Supplementary Note: Single and paired swaps in a nanobody against the transcriptional regulator SoxS

Target, superoxide response transcriptional regulator SoxS from Enterobacterales: MSHQQIVQTLIEWIDEHIDQPLNIDVVARKSGYSKWYLQRMFRQVMHQTLGDYIRQRRLSMAAVELRTTQRPIFDIAMDLGYVSQQTFSRVFRREFDRTPSDYRHQISA
Starting design, a nanobody, numbered sequentially along the chain shown: DVQLVESGGGLVQPGGSLRLSCAASESIKNMFLLAWYRQGPGEQRELVAVIFSFGRIQYADSVKGRFTISRDNAKNMVYLLMSNLRPEDTAVYYCNRLIEEPWGQGTQVTVSS

Structures and outcomes alike are computed, not measured: each change in binding comes from a model that scores predicted interfaces.

1. The first variant, p.Phe52Asp, is compared with the starting design, which serves as the reference. It is predicted to be strongly harmful, and the reference stays as it is. Position 52 lies in CDR2, where the binder's Phe52 packs against the target's helical residues Met61 and Val64. With Asp52 the model finds no placement it can trust, so no new contacts can be read. A likely reason is that a small, negatively charged side chain is a poor partner for two hydrophobic ones.

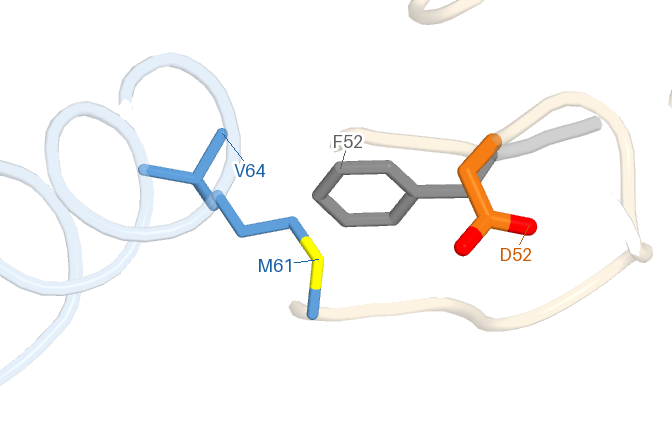
Close-up of p.Phe52Asp laid onto the earlier design's pose, with the old side chain in gray, the new one in orange and the target's Met61 and Val64 in blue. In every panel, a dashed line is a polar contact in that particular model; the discussion ignores those that don't recur across predictions.

2. The swap p.Tyr59Phe, also in CDR2, is predicted to be harmless: computed binding is about the same, and the swap is not carried forward. Tyr59 of the binder only grazes the target's Thr68, and Phe59 does likewise. The two side chains differ by one hydroxyl group, which probably contributes little at this edge of the interface.

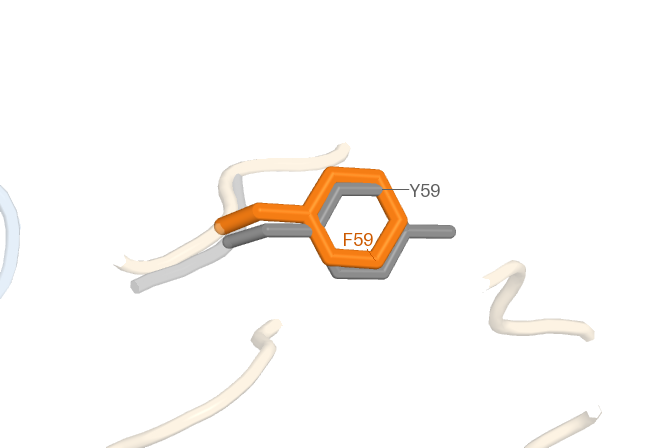
Close-up of p.Tyr59Phe, in which no target residue is close enough to be drawn.

3. The double variant p.Phe32Val/p.Phe52Leu is predicted to bind far more weakly, so the reference is unchanged. In CDR1, Phe32 packs on the target's Asp15, Ile18, Arg57, Ser60 and Met61; in CDR2, Phe52 covers Met61 and Val64. Neither replacement can be positioned reliably. Both swaps keep a hydrophobic side chain but remove an aromatic ring, which may leave the surface less well filled. The pair cannot show how much each swap contributes.

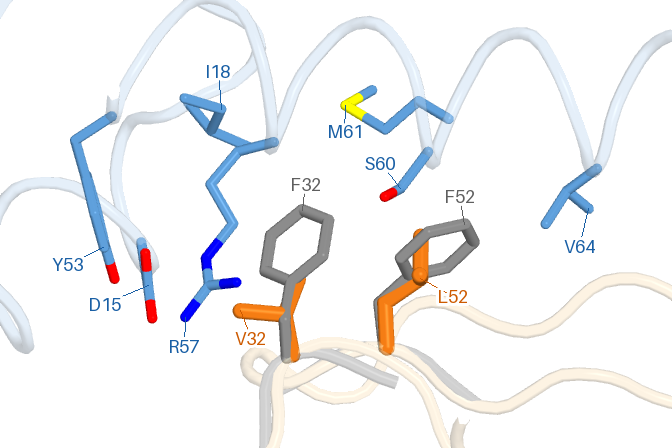
Close-up of p.Phe32Val/p.Phe52Leu laid onto the earlier design's pose, with the target's Asp15, Ile18, Tyr53, Arg57, Ser60, Met61 and Val64.

4. With p.Phe32Leu alone, computed binding goes down sharply, and the reference is kept. This variant isolates the CDR1 position, where Phe32 touches five target residues: Asp15, Ile18, Arg57, Ser60 and Met61. The model gives no dependable position for Leu32. Leucine is hydrophobic too, so the loss plausibly reflects the missing aromatic ring rather than a change in polarity.

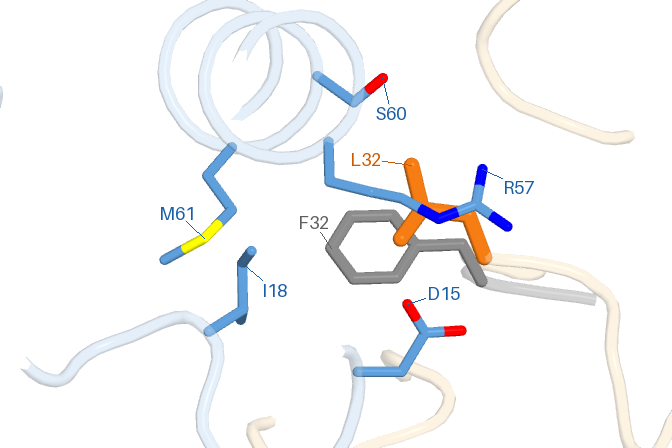
Close-up of p.Phe32Leu laid onto the earlier design's pose, with the target's Asp15, Ile18, Arg57, Ser60 and Met61.

5. The variant p.Arg56Leu is predicted to destabilize the complex severely; the reference stands. Arg56, in CDR2, forms a salt bridge with the target's Glu65. Leu56 has no charge with which to replace it, and its placement is too uncertain to interpret. The lost charge pairing is the probable cause.

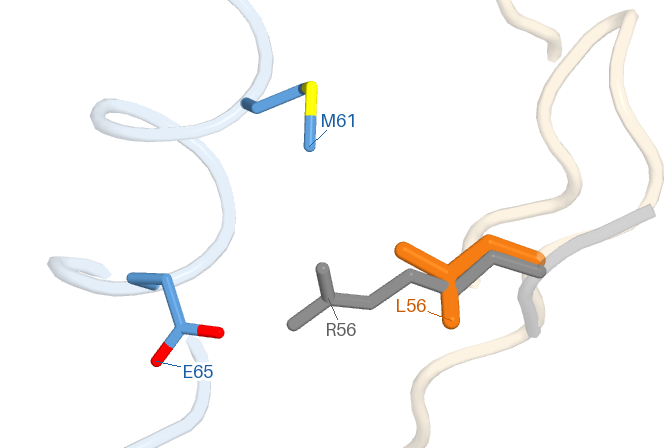
Close-up of p.Arg56Leu laid onto the earlier design's pose, with the target's Met61 and Glu65.

6. For p.Gln58Asn, in CDR2, the modelled interface improves, and the swap is carried forward into a new reference. Gln58 packs on the target's Val64 and hydrogen-bonds to Thr68. Asn58 keeps both interactions and also packs on Thr68. Elsewhere, Phe32 loses its contact with Ser60, and Gln44 no longer packs on Gln106. The shorter amide side chain perhaps fits more closely beside Thr68, enough to outweigh those losses.

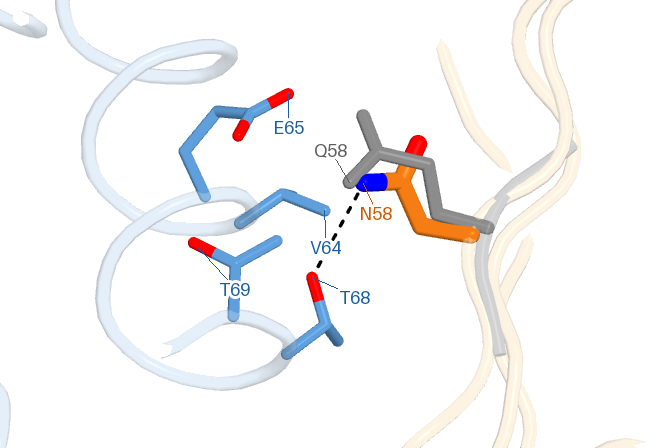
Close-up of p.Gln58Asn, with the target's Val64, Glu65, Thr68 and Thr69.

7. The variant p.Phe32Tyr/p.Tyr59Asp is predicted to be strongly harmful, and the reference, now with Asn58, is retained. Tyr32 still packs on the target's Asp15 and Arg57 and regains Ser60, but it loses Ile18 and Met61. Asp59 merely brushes Thr68, as Tyr59 does. Nearby, Phe54 gains Asp15 but gives up Ile18, Asp19 and Met61, while Leu98 gains Ala63. The lost hydrophobic contacts could account for the drop, though the pair leaves the two swaps unseparated.

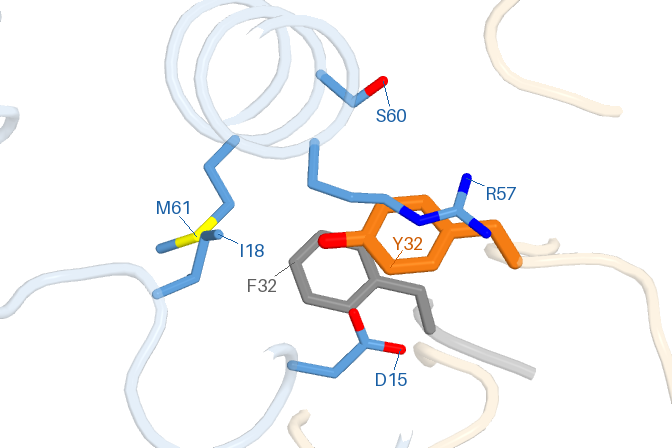
Close-up of p.Phe32Tyr, with the target's Asp15, Ile18, Arg57, Ser60 and Met61.

8. Computed binding falls steeply for p.Arg56Asn/p.Glu100Met, which leaves the reference in place. Arg56 provides the salt bridge to the target's Glu65, whereas Glu100, in CDR3, has no steady target contact. Neither new side chain is placed with confidence. Asn56 is polar but uncharged, so loss of the salt bridge is a reasonable explanation, although a contribution from Met100 cannot be excluded.

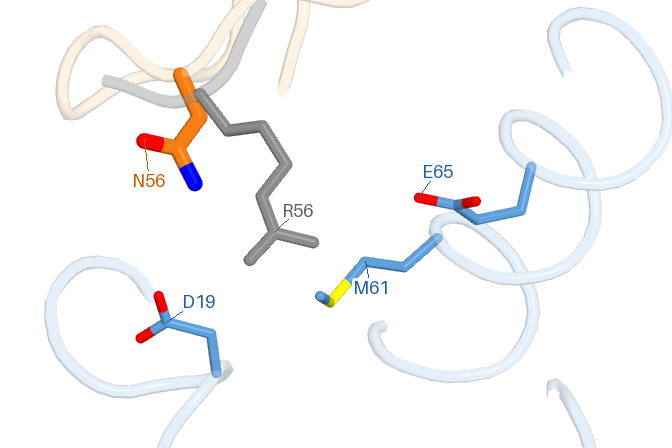
Close-up of p.Arg56Asn laid onto the earlier design's pose, with the target's Asp19, Met61 and Glu65.

9. The single swap p.Arg56Gln is likewise predicted to bind much more weakly, and it is not adopted. Gln56 is fairly long and polar, yet it is neutral and cannot form a salt bridge with the target's Glu65. The model settles on no reliable pose for it. Polarity without positive charge appears insufficient here.

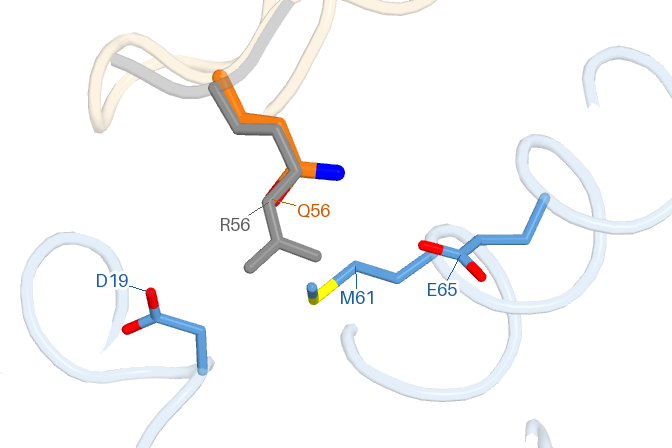
Close-up of p.Arg56Gln, with the target's Asp19, Met61 and Glu65.

10. The variant p.Ser53Gly is predicted to destabilize the complex greatly, so the reference does not change. Ser53, in CDR2, makes only marginal contact with the target's Asp15, and the model is unsure where Gly53 would sit. So slight a contact does not explain so large a loss, and the cause remains open.

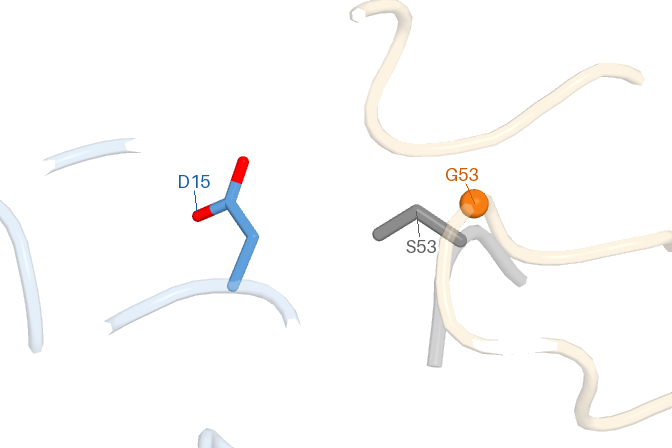
Close-up of p.Ser53Gly, with the target's Asp15.

11. With p.Phe52Leu by itself, the modelled interface deteriorates markedly, and the reference is kept. Phe52 packs on the target's Met61 and Val64; Leu52 has no trustworthy pose. As leucine is also hydrophobic, the result suggests that the aromatic ring matters at this CDR2 position.

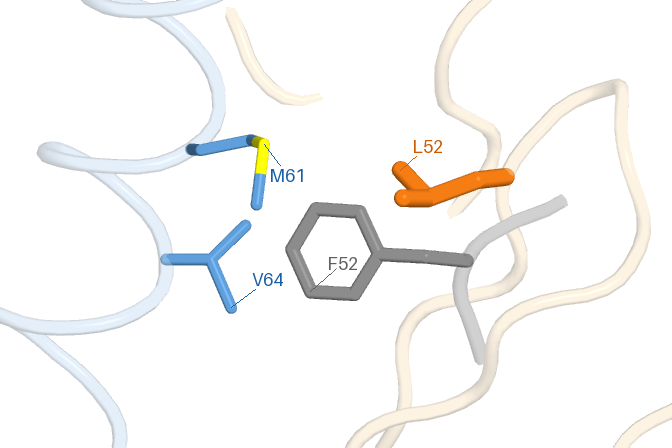
Close-up of p.Phe52Leu, with the target's Met61 and Val64.

12. The swap p.Arg56Phe is predicted to be severely harmful and is set aside. It exchanges the positively charged partner of the target's Glu65 for a large, uncharged aromatic side chain, whose position cannot be predicted with confidence. Added bulk and aromaticity seemingly do not make up for the missing charge.

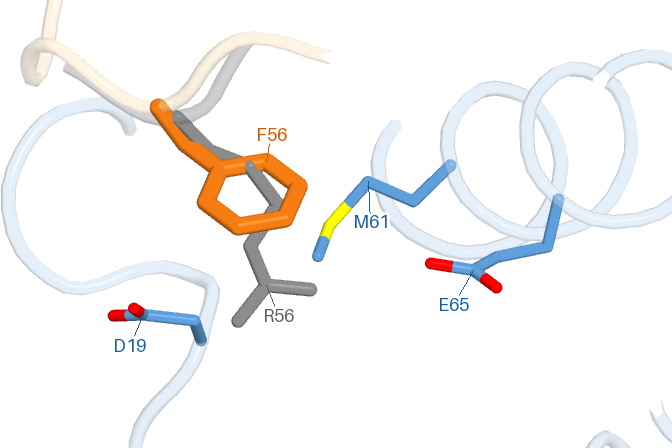
Close-up of p.Arg56Phe laid onto the earlier design's pose, with the target's Asp19, Met61 and Glu65.

13. The variant p.Phe52Tyr is predicted to bind more tightly, and Tyr52 joins Asn58 in the reference. Tyr52 still packs on the target's Met61 but no longer on Val64. Alongside it, Phe54 gains Asp15 and loses Asp19. These contacts do not account for the gain, but tyrosine does retain the aromatic ring that Asp52 and Leu52 lack.

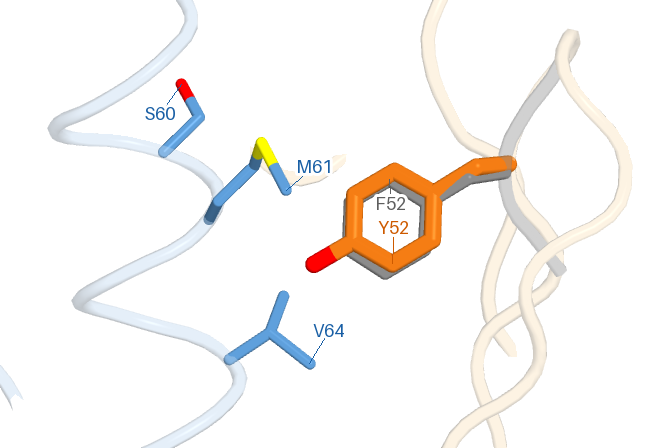
Close-up of p.Phe52Tyr, with the target's Ser60, Met61 and Val64.

14. For p.Phe32Ser/p.Arg56Tyr, computed binding goes down heavily, and the reference remains. Phe32 packs on the target's Asp15, Ile18, Arg57 and Met61, while Arg56 pairs with Glu65. Neither Ser32 nor Tyr56 has a dependable pose. The variant removes a large hydrophobic side chain and a positive charge together, so the damage cannot be divided between them.

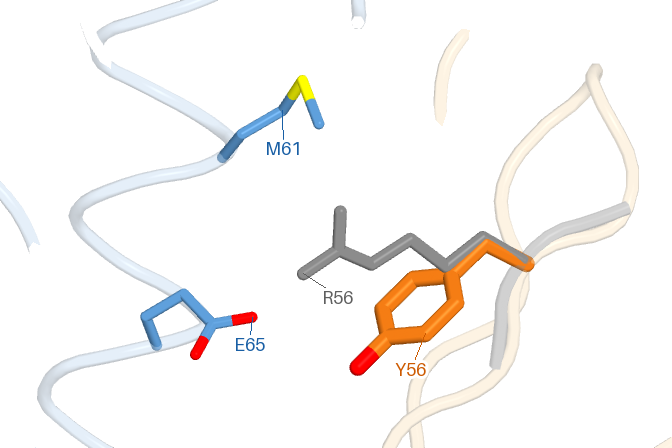
Close-up of p.Arg56Tyr laid onto the earlier design's pose, with the target's Met61 and Glu65.

15. The double variant p.Ile57Lys/p.Leu98Phe is predicted to be helpful, and both swaps enter the reference. Position 57, in CDR2, has no steady target contact with either side chain. In CDR3, Leu98 packs on the target's Ser60, and Phe98 keeps that contact while adding Phe96. The larger aromatic side chain may explain the improvement, but no variant tests either swap alone.

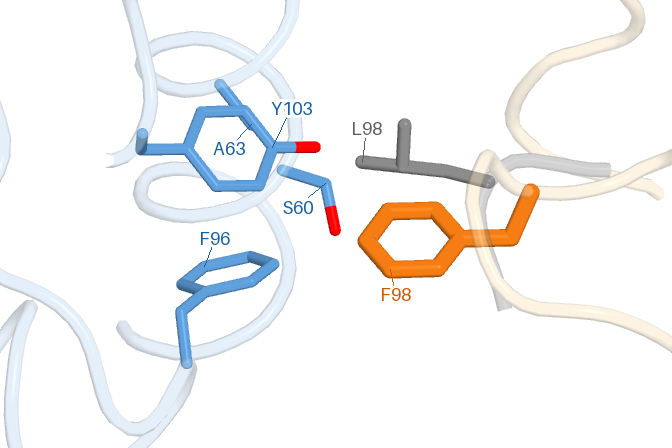
Close-up of p.Leu98Phe, with the target's Ser60, Ala63, Phe96 and Tyr103.

16. The variant p.Asn30Ala/p.Arg56Glu is predicted to weaken binding drastically, and the reference is unchanged. In CDR1, Asn30 hydrogen-bonds to the target's Gln8; Arg56 holds its salt bridge with Glu65. Neither Ala30 nor Glu56 is confidently placed. Glu56 would set a negative charge near another, a likely source of repulsion, although the loss of Asn30 could also contribute.

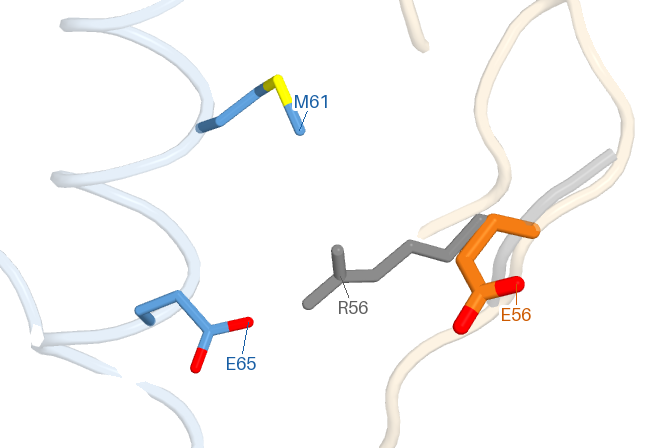
Close-up of p.Arg56Glu laid onto the earlier design's pose, with the target's Met61 and Glu65.

17. With p.Phe54Gly, in CDR2, the modelled interface deteriorates, a plain loss, and the reference keeps Phe54. That side chain packs on the target's Asp15, Glu16 and Ile18; Gly54 just skims Asp15 and Glu16. Farther away, Gln44 loses its hydrogen bond to the backbone of Gln106, and Phe98 loses Phe96. Glycine has no side chain to fill the space, which probably underlies the drop.

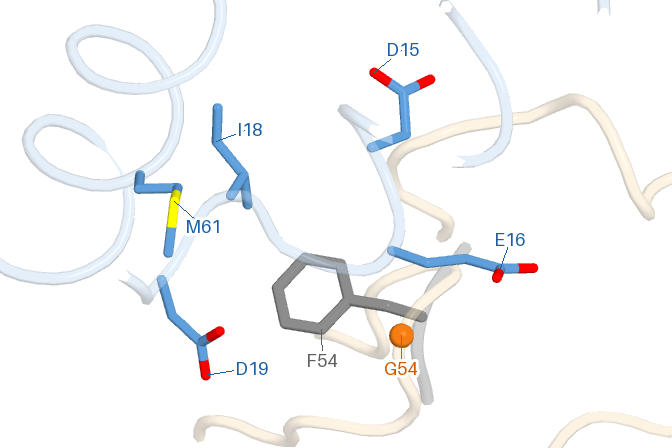
Close-up of p.Phe54Gly, with the target's Asp15, Glu16, Ile18, Asp19 and Met61.

18. The swap p.Tyr59Phe, now made in the reference with Tyr52, Lys57, Asn58 and Phe98, is predicted to be harmless, with no real change in computed binding. It is not adopted. Both Tyr59 and Phe59 lie at the margin of the target's Thr68, so the hydroxyl again seems dispensable.

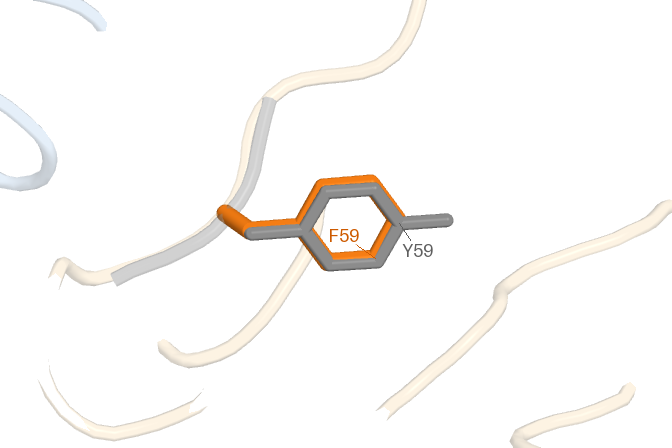
Close-up of p.Tyr59Phe in the later reference, in which no target residue is close enough to be drawn.

The best design is therefore the reference carrying p.Phe52Tyr/p.Ile57Lys/p.Gln58Asn/p.Leu98Phe, and it is predicted to bind far more tightly than the starting design.

Best design: DVQLVESGGGLVQPGGSLRLSCAASESIKNMFLLAWYRQGPGEQRELVAVIYSFGRKNYADSVKGRFTISRDNAKNMVYLLMSNLRPEDTAVYYCNRFIEEPWGQGTQVTVSS

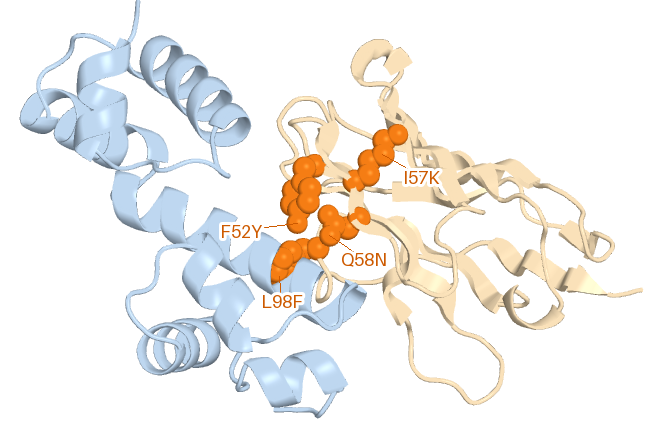
The whole complex of the best design, with the target in pale blue, the binder in pale orange and the side chains that differ from the start as orange spheres.

What this target wants from a binder

The predictions favor a positive charge at position 56, facing the target's Glu65. Every replacement of Arg56 is strongly harmful, including three tested alone (leucine, glutamine and phenylalanine); lysine is untested. They also favor an aromatic side chain at position 52 beside Met61: tyrosine improves on phenylalanine, while leucine and aspartate fail.

At position 32, phenylalanine is the safest choice against Asp15, Ile18, Arg57 and Met61. Leucine alone is very harmful; valine, tyrosine and serine also fail, but only in paired variants. Position 54 favors phenylalanine over glycine, and position 58 favors asparagine, which packs on Val64 and Thr68 and hydrogen-bonds to Glu65 and Thr68 in the best design. Phenylalanine at 98, reaching Ser60 and Phe96, looks favorable, though its benefit is not separated from that of Lys57.

Some contacts are modelled but not tested by swaps: Gln44 and the backbone of Arg45 hydrogen-bond to Gln106, Leu47 packs on Val64, Arg67 and Thr68, and Val50 packs on Val64. Keeping them is the cautious course. Position 59 tolerates tyrosine or phenylalanine; aspartate there is tested only in a failing pair. Predictions advise against neutral or negative side chains at 56, loss of the aromatic ring at 52, and glycine at 53 or 54, although the contacts leave the effect at 53 unexplained.